The starting design was a 71-residue helical minibinder that laid its first helix across a largely hydrophobic patch of human fucose mutarotase. All structures and binding effects described here were computed, and none was measured.

Target sequence: MVALKGVPALLSPELLYALARMGHGDEIVLADLNFPASSICQCGPMEIRADGLGIPQLLEAVLKLLPLDTYVESPAAVMELVPSDKERGLQTPVWTEYESILRRAGCVRALAKIERFEFYERAKKAFAVVATGETALYGNLILRKGVLALNPLL

Starting binder sequence: SSMAELKQEAAEHWMGGLLHLALYMMNGGKESYRDKAIAEFEAVIRLYDKYDLKGLYFTREDAQIFLDALN

Backbone model:
């Protein structure tokens, strides 16, 4: 493994490789500590380790390298709260951080919310899963790659 | 070439740069990957400088950061 001065360590060579190899419509999962990354990746995705990193800081770096899909209602999705967590009023402040970061990167679409088991099924078809040290509940985030040179405002 | 075609060309060089940078780092610093990554990022910069590209998700400065890291 060759380290490069001036390249942030959070952009591992495995992450750079995945971002470069993903095609239009391929997805990458940024997974919190509770996500079953190894089990999901046995189904196909490339497993990338990002232990000790939070998802907000990683997302900011990833969005500099990953164009988002403008042909879908939202290129960014989180896992919907299960009914019991909704009823007890569980808060997800990390989603507000994601929306702020996405907006700064030019994505004005709202986060999609995907039911838990549907989220797992979608994750099994992703190009890669990035296993992070994110401790926030419901921190998992799916991103969908867009076309390389398309203007997102069209 | 149209502006859309120039943006697509720049984006292809950008992705090629990232790919070869990753391969360079993963393969013990093999110089052929380094040379290719450099050439790709230089091509991005040349297109930005010649055509004043806008509206891409990466910038001239982004390419320069990676180029400086490889040199």

Along helix 1, binder Q8, A11 and M15 met the target's L148–A149 loop, and W14 and L18 rested on target L65. Binder L19, L21, A22, L23 and M26 covered the target helix bearing P13, L16, Y17 and R21, while Y24 and M25 reached target V2 and L4. Beyond this helix, binder L56 touched target A149, Y57 lay against target L65–P67, and F66 bridged target V7 and L65. Each step edited the template, meaning the best binder so far.

Step 1 combined M15->Q, L23->Y, E42->K and Q64->E, and scored below the starting design. Q15 kept the methionine's contact with target L148 and added hydrogen bonds to the backbone of target L19 and A20. Y23 sat on target Y17 as leucine had, and positions 42 and 64 stayed off the interface. Despite some gains elsewhere, binder L19, Y24 and L56 lost their contacts with target Y17, L4 and A149, respectively, which may have outweighed the new bonds. The edits were dropped.

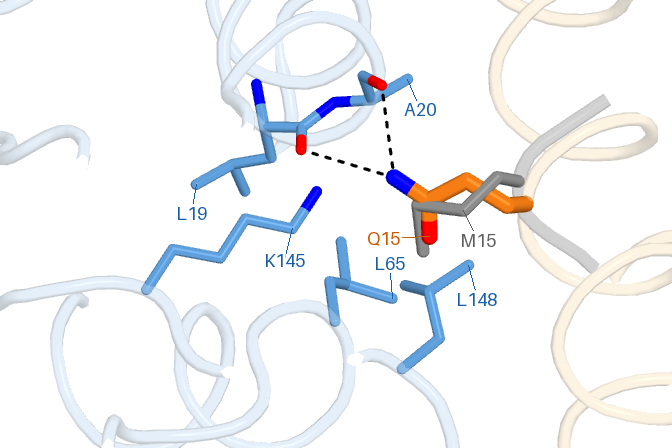
M15->Q beside target L19, A20, K145 and L148, with the old side chain gray, the new one orange and target residues blue. Only one of the repeated predictions is pictured each time, with dashes for its possible hydrogen bonds; the text goes by what most predictions agree on, which may be fewer bonds.

Step 2 introduced Y24->F, M25->Y, F58->E and A69->V, and computed binding went down sharply. In the template, Y24 and M25 had covered target V2, L4 and P13, while F58 and A69 only grazed the target. The variant could not be placed reliably, so there were no new contacts to explain the fall, and it was discarded.

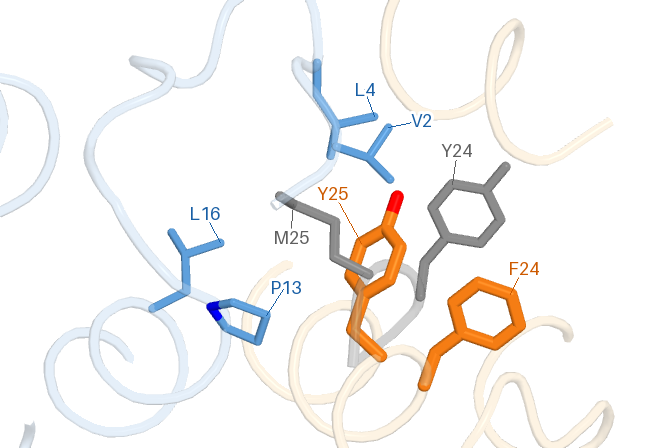
M25->Y and Y24->F near target V2, L4, P13 and L16.

In step 3, M15->Q alone was predicted to be beneficial. Like methionine, glutamine lay against target L148, but its amide also formed a hydrogen bond with target K145. A similarly long side chain with a polar tip apparently suited this border between hydrophobic and charged surface. Q15 entered the template, and the loss in step 1 now pointed to its companion edits or their combination with it.

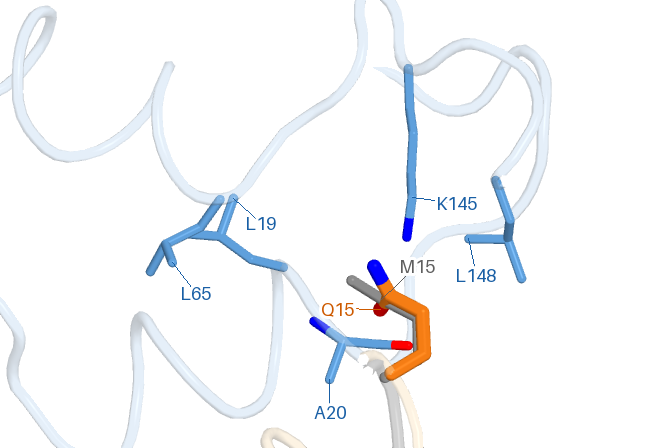
M15->Q among target L19, A20, L65, K145 and L148.

Step 4, with M25->A, Y51->T and Y57->F, scored above the template. F57 retained the tyrosine's contacts with target L65, P67 and L148, added K64, L66 and L150, and made a backbone hydrogen bond to L148. Nearby, binder G55 bonded to the backbone of target L150. A25 still touched target P13 but gave up L4 and the backbone bond to V2, while position 51 remained out of contact. Closer pairing with the target's L148–L150 stretch may have offset the smaller residue at 25, though no edit was isolated. All three were carried forward.

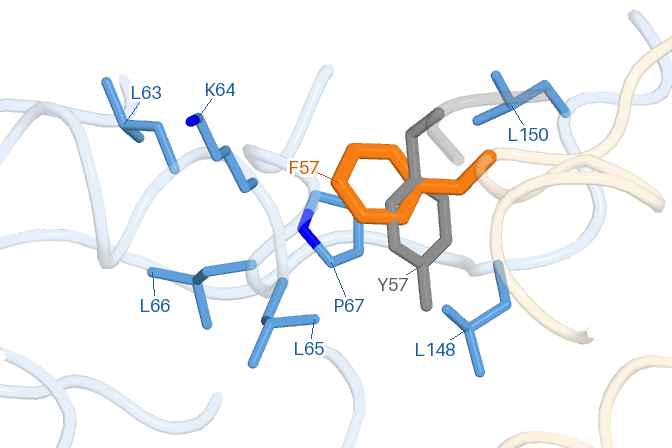
Y57->F with target L63–P67, L148 and L150.

Step 5 made W14->Y and K54->Q along with the reversions A25->M and F57->Y, and was slightly superior by the score. Whereas W14 had leaned on target L148, Y14 rested on target L65 and hydrogen-bonded to the backbone of K64. M25 recovered target L4 and its bond to V2. In exchange, the backbone bonds to target L148 and L150 disappeared. Position 54 had no lasting contact in either form. The small margin was consistent with one set of anchors replacing another, and this variant became the template.

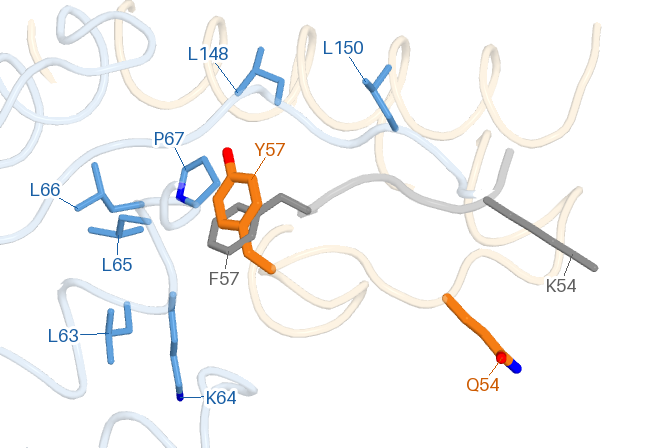
F57->Y and K54->Q, shown with target L63–P67, L148 and L150.

In step 6, A4->Y, Q8->L, L23->M and F66->P were together predicted to be strongly deleterious. Y4 and L8 both settled on target A149, but M23 kept little of the leucine's contact with target Y17, and P66 lost the phenylalanine's hold on target V7 and L65. Binder M26 also left target Y17. Proline lacks the backbone NH that a helix uses for hydrogen bonding, so it may have disturbed helix 3 as well as removing an aromatic contact. The template was retained.

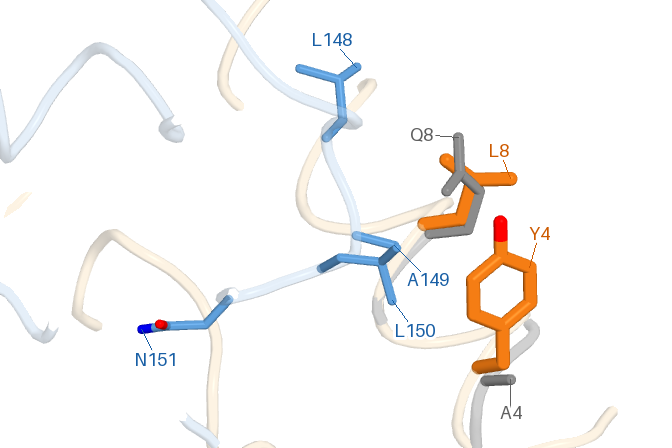
Q8->L and A4->Y alongside target L148–N151.

Step 7 brought L18->I, L56->G and Y57->G, and scored far below the template. Residue 18 shifted from target L65 to L16 and A20, and G56 replaced packing on target A149 with a backbone hydrogen bond. G57 merely brushed target K64, where tyrosine had spanned K64–P67 and L148, and binder Y14 lost its bond to that lysine's backbone. Removing the ring and loosening the loop with adjacent glycines was a plausible cause, although the edits were not separated. None was kept.

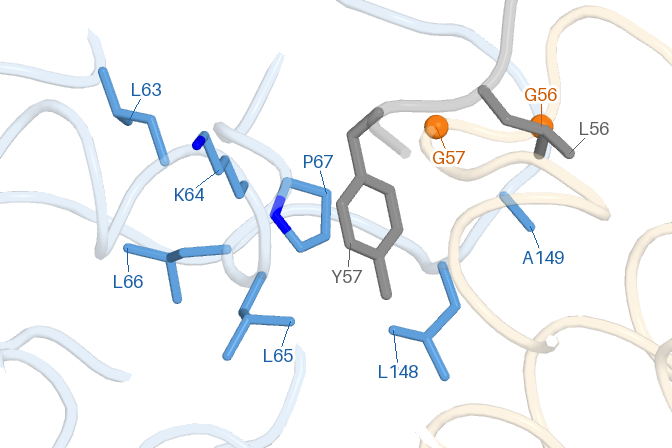
Y57->G and L56->G near target L63–P67, L148 and A149.

With A4->N, K7->H and L21->Y in step 8, computed binding went down. N4 was out of contact, H7 reached target L150, and Y21 added target V7 to the leucine's partners, L4 and L16. However, binder Y24 lost its contact with target V2, and M25 its backbone bond there. The bulkier ring may have nudged the target's N-terminal segment aside. The template stood.

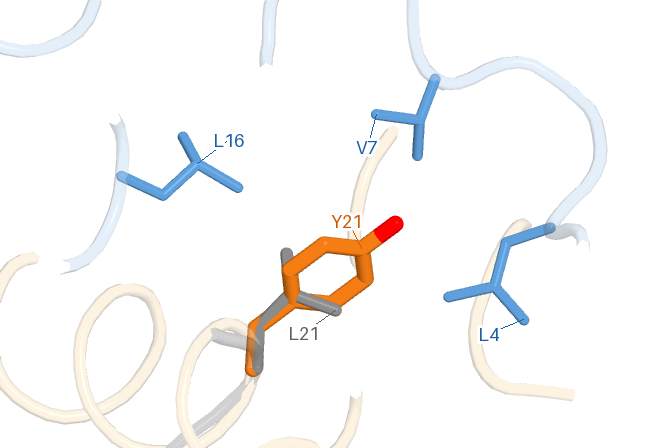
L21->Y with target L4, V7 and L16.

Step 9 tested K7->I, M25->L, G28->M and I65->T, a set that was inferior by the score. I7 and T65 firmed up glancing contacts with target A149 and G6, respectively, while M28 found no steady partner. L25 lay against target V2, L4 and P13 but lacked the methionine's backbone bond to V2. Binder Y14 also lost its bond to target K64, and binder L21 left target L16. The added peripheral packing seemingly did not repay these losses, and the set was rejected.

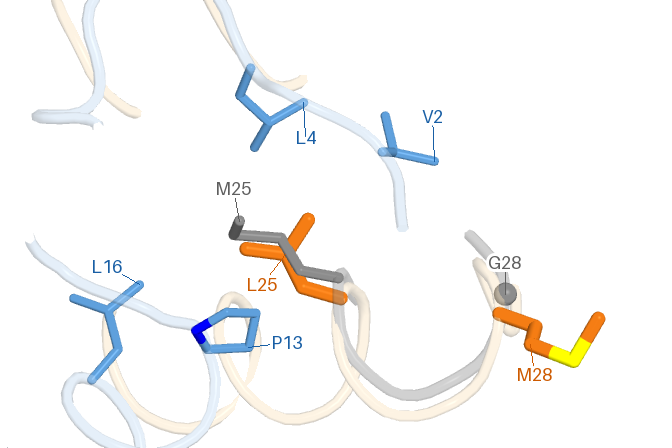
M25->L and G28->M, shown with target V2, L4, P13 and L16.

Step 10, M3->I alone, was predicted to be roughly neutral. Neither side chain engaged the target steadily, which probably explained the indifference. Binder Q15 traded its hydrogen bond to target K145 for one to the backbone of A20, suggesting that it could use either partner. The template kept M3.

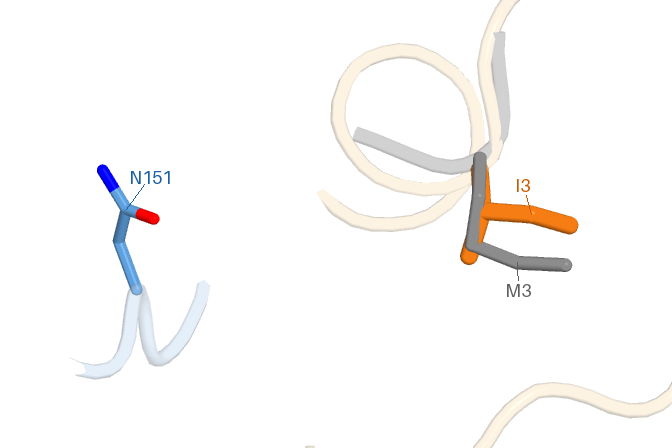
M3->I, shown with target N151.

Step 11 combined M3->H, Y24->M and A69->W, and scored below the template. Position 3 again made no lasting contact. W69 reached firmly onto target L4, which alanine had only skimmed, but M24 lost the tyrosine's contacts with target V2 and L4. The hydrogen bonds from binder M25 to target V2 and from Q15 to target K145 also vanished. A ring supplied from helix 3 did not appear to replace the one on helix 1, and the edits were set aside.

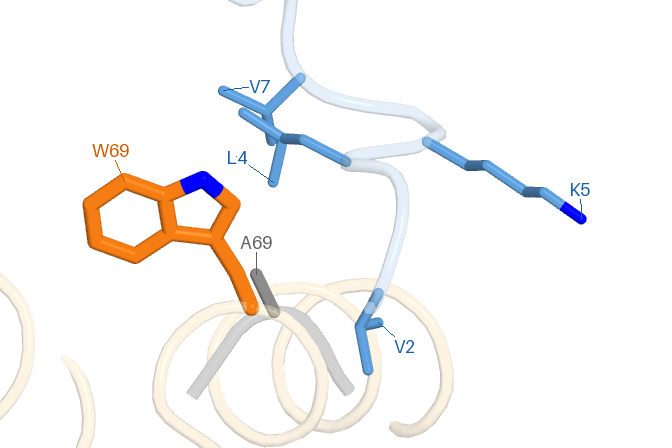
A69->W near target V2, L4, K5 and V7.

In step 12, L18->I, H20->N and I65->E were made together, and computed binding went up slightly. Leucine at 18 had touched only target L65, whereas isoleucine also reached L16 and A20, linking two target helices. N20 and E65 had no steady target partners. Binder A69 gained target G6, while F66 lost V7. The broader packing of I18 was a plausible but unisolated source of the gain, and it cast further suspicion on the glycines of step 7. All three edits joined the template.

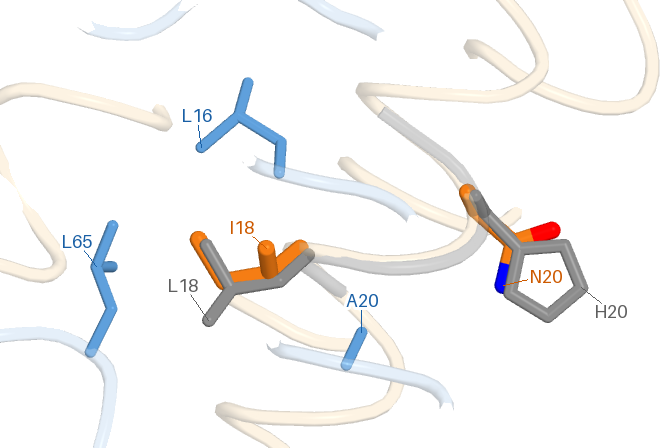
L18->I and H20->N, shown with target L16, A20 and L65.

Step 13 applied Q8->E, Y14->F and L23->Y, and was slightly inferior by the score. E8 stayed on target A149 and Y23 on target Y17, like their predecessors. F14 still covered target L65 but, lacking the hydroxyl, lost the bond to the K64 backbone. New contacts appeared elsewhere with target E14 and L150, so the cause of the dip was unclear. The template did not change.

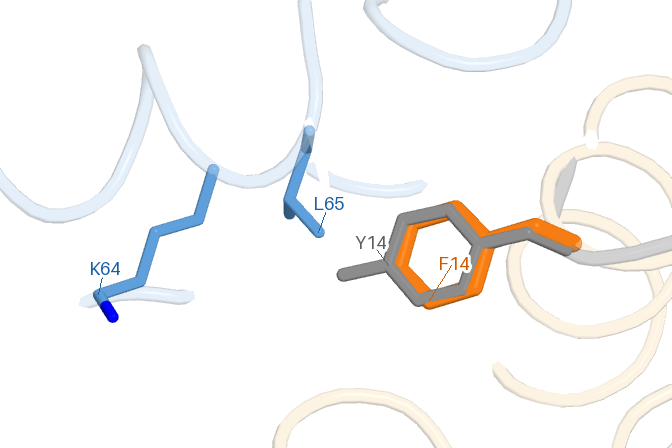
Y14->F beside target K64 and L65.

Step 14 paired Q8->E and Y14->F with K7->R and D35->N, and scored about level with the template. E8 and F14 behaved as before, R7 just grazed target A149, and position 35 stayed off the interface. Binder G55 gained a backbone bond to target N151, while D62 lost a salt bridge to target K64. The Y14 hydroxyl thus seemed dispensable in this setting, leaving L23->Y, shared by steps 1 and 13, an unproven suspect in both. These edits were not adopted.

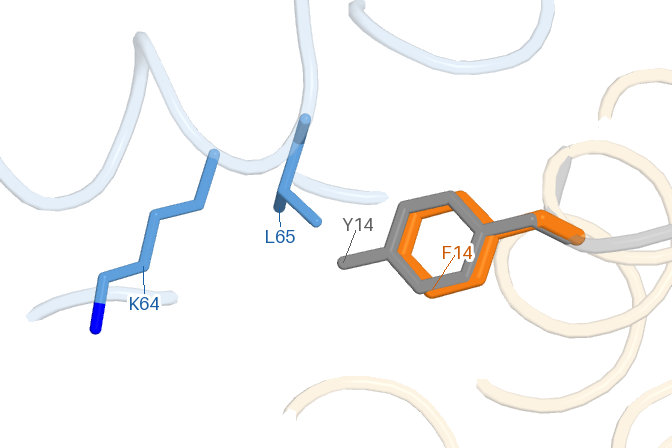
Y14->F with target K64 and L65.

The best design overall came from step 12 and scored far above the start, with a confidently predicted interface. It carried W14->Y, M15->Q, L18->I, H20->N, Y51->T, K54->Q and I65->E.

Final binder sequence: SSMAELKQEAAEHYQGGILNLALYMMNGGKESYRDKAIAEFEAVIRLYDKTDLQGLYFTREDAQEFLDALN

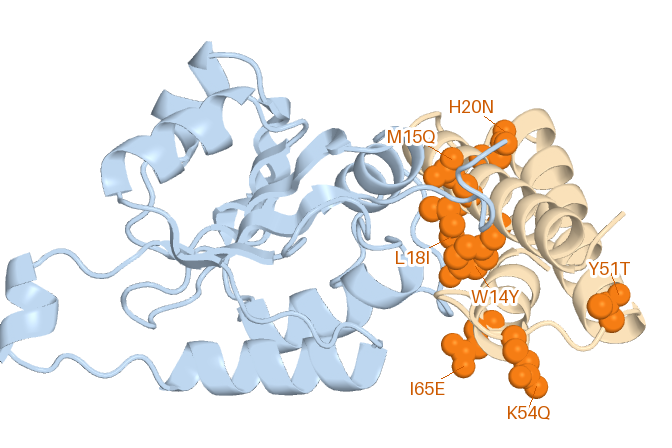
The final complex, with the target pale blue, the binder pale orange and side chains that differ from the start as orange spheres.

For this target, the predictions favored a hydrophobic helix face, with binder I18, L19, L21, A22, L23 and M26 covering the target's P13–R21 helix. They favored a polar glutamine at 15, near target K145 and A20, the only gain traced to a single edit. Around target L65, the better designs held aromatic rings at binder 14, 57 and 66, with tyrosine or phenylalanine tolerated at the first two. Binder Y24 and M25 secured target V2 and L4, although alanine at 25 was acceptable alongside gains elsewhere. The changes to avoid, all inferred from combined edits, were glycines at binder 56 and 57, proline at 66, tyrosine at 21, 23 or 25, and loss of the ring at 24. Extra contacts at the rim generally did not rescue predicted binding once these central ones were disturbed.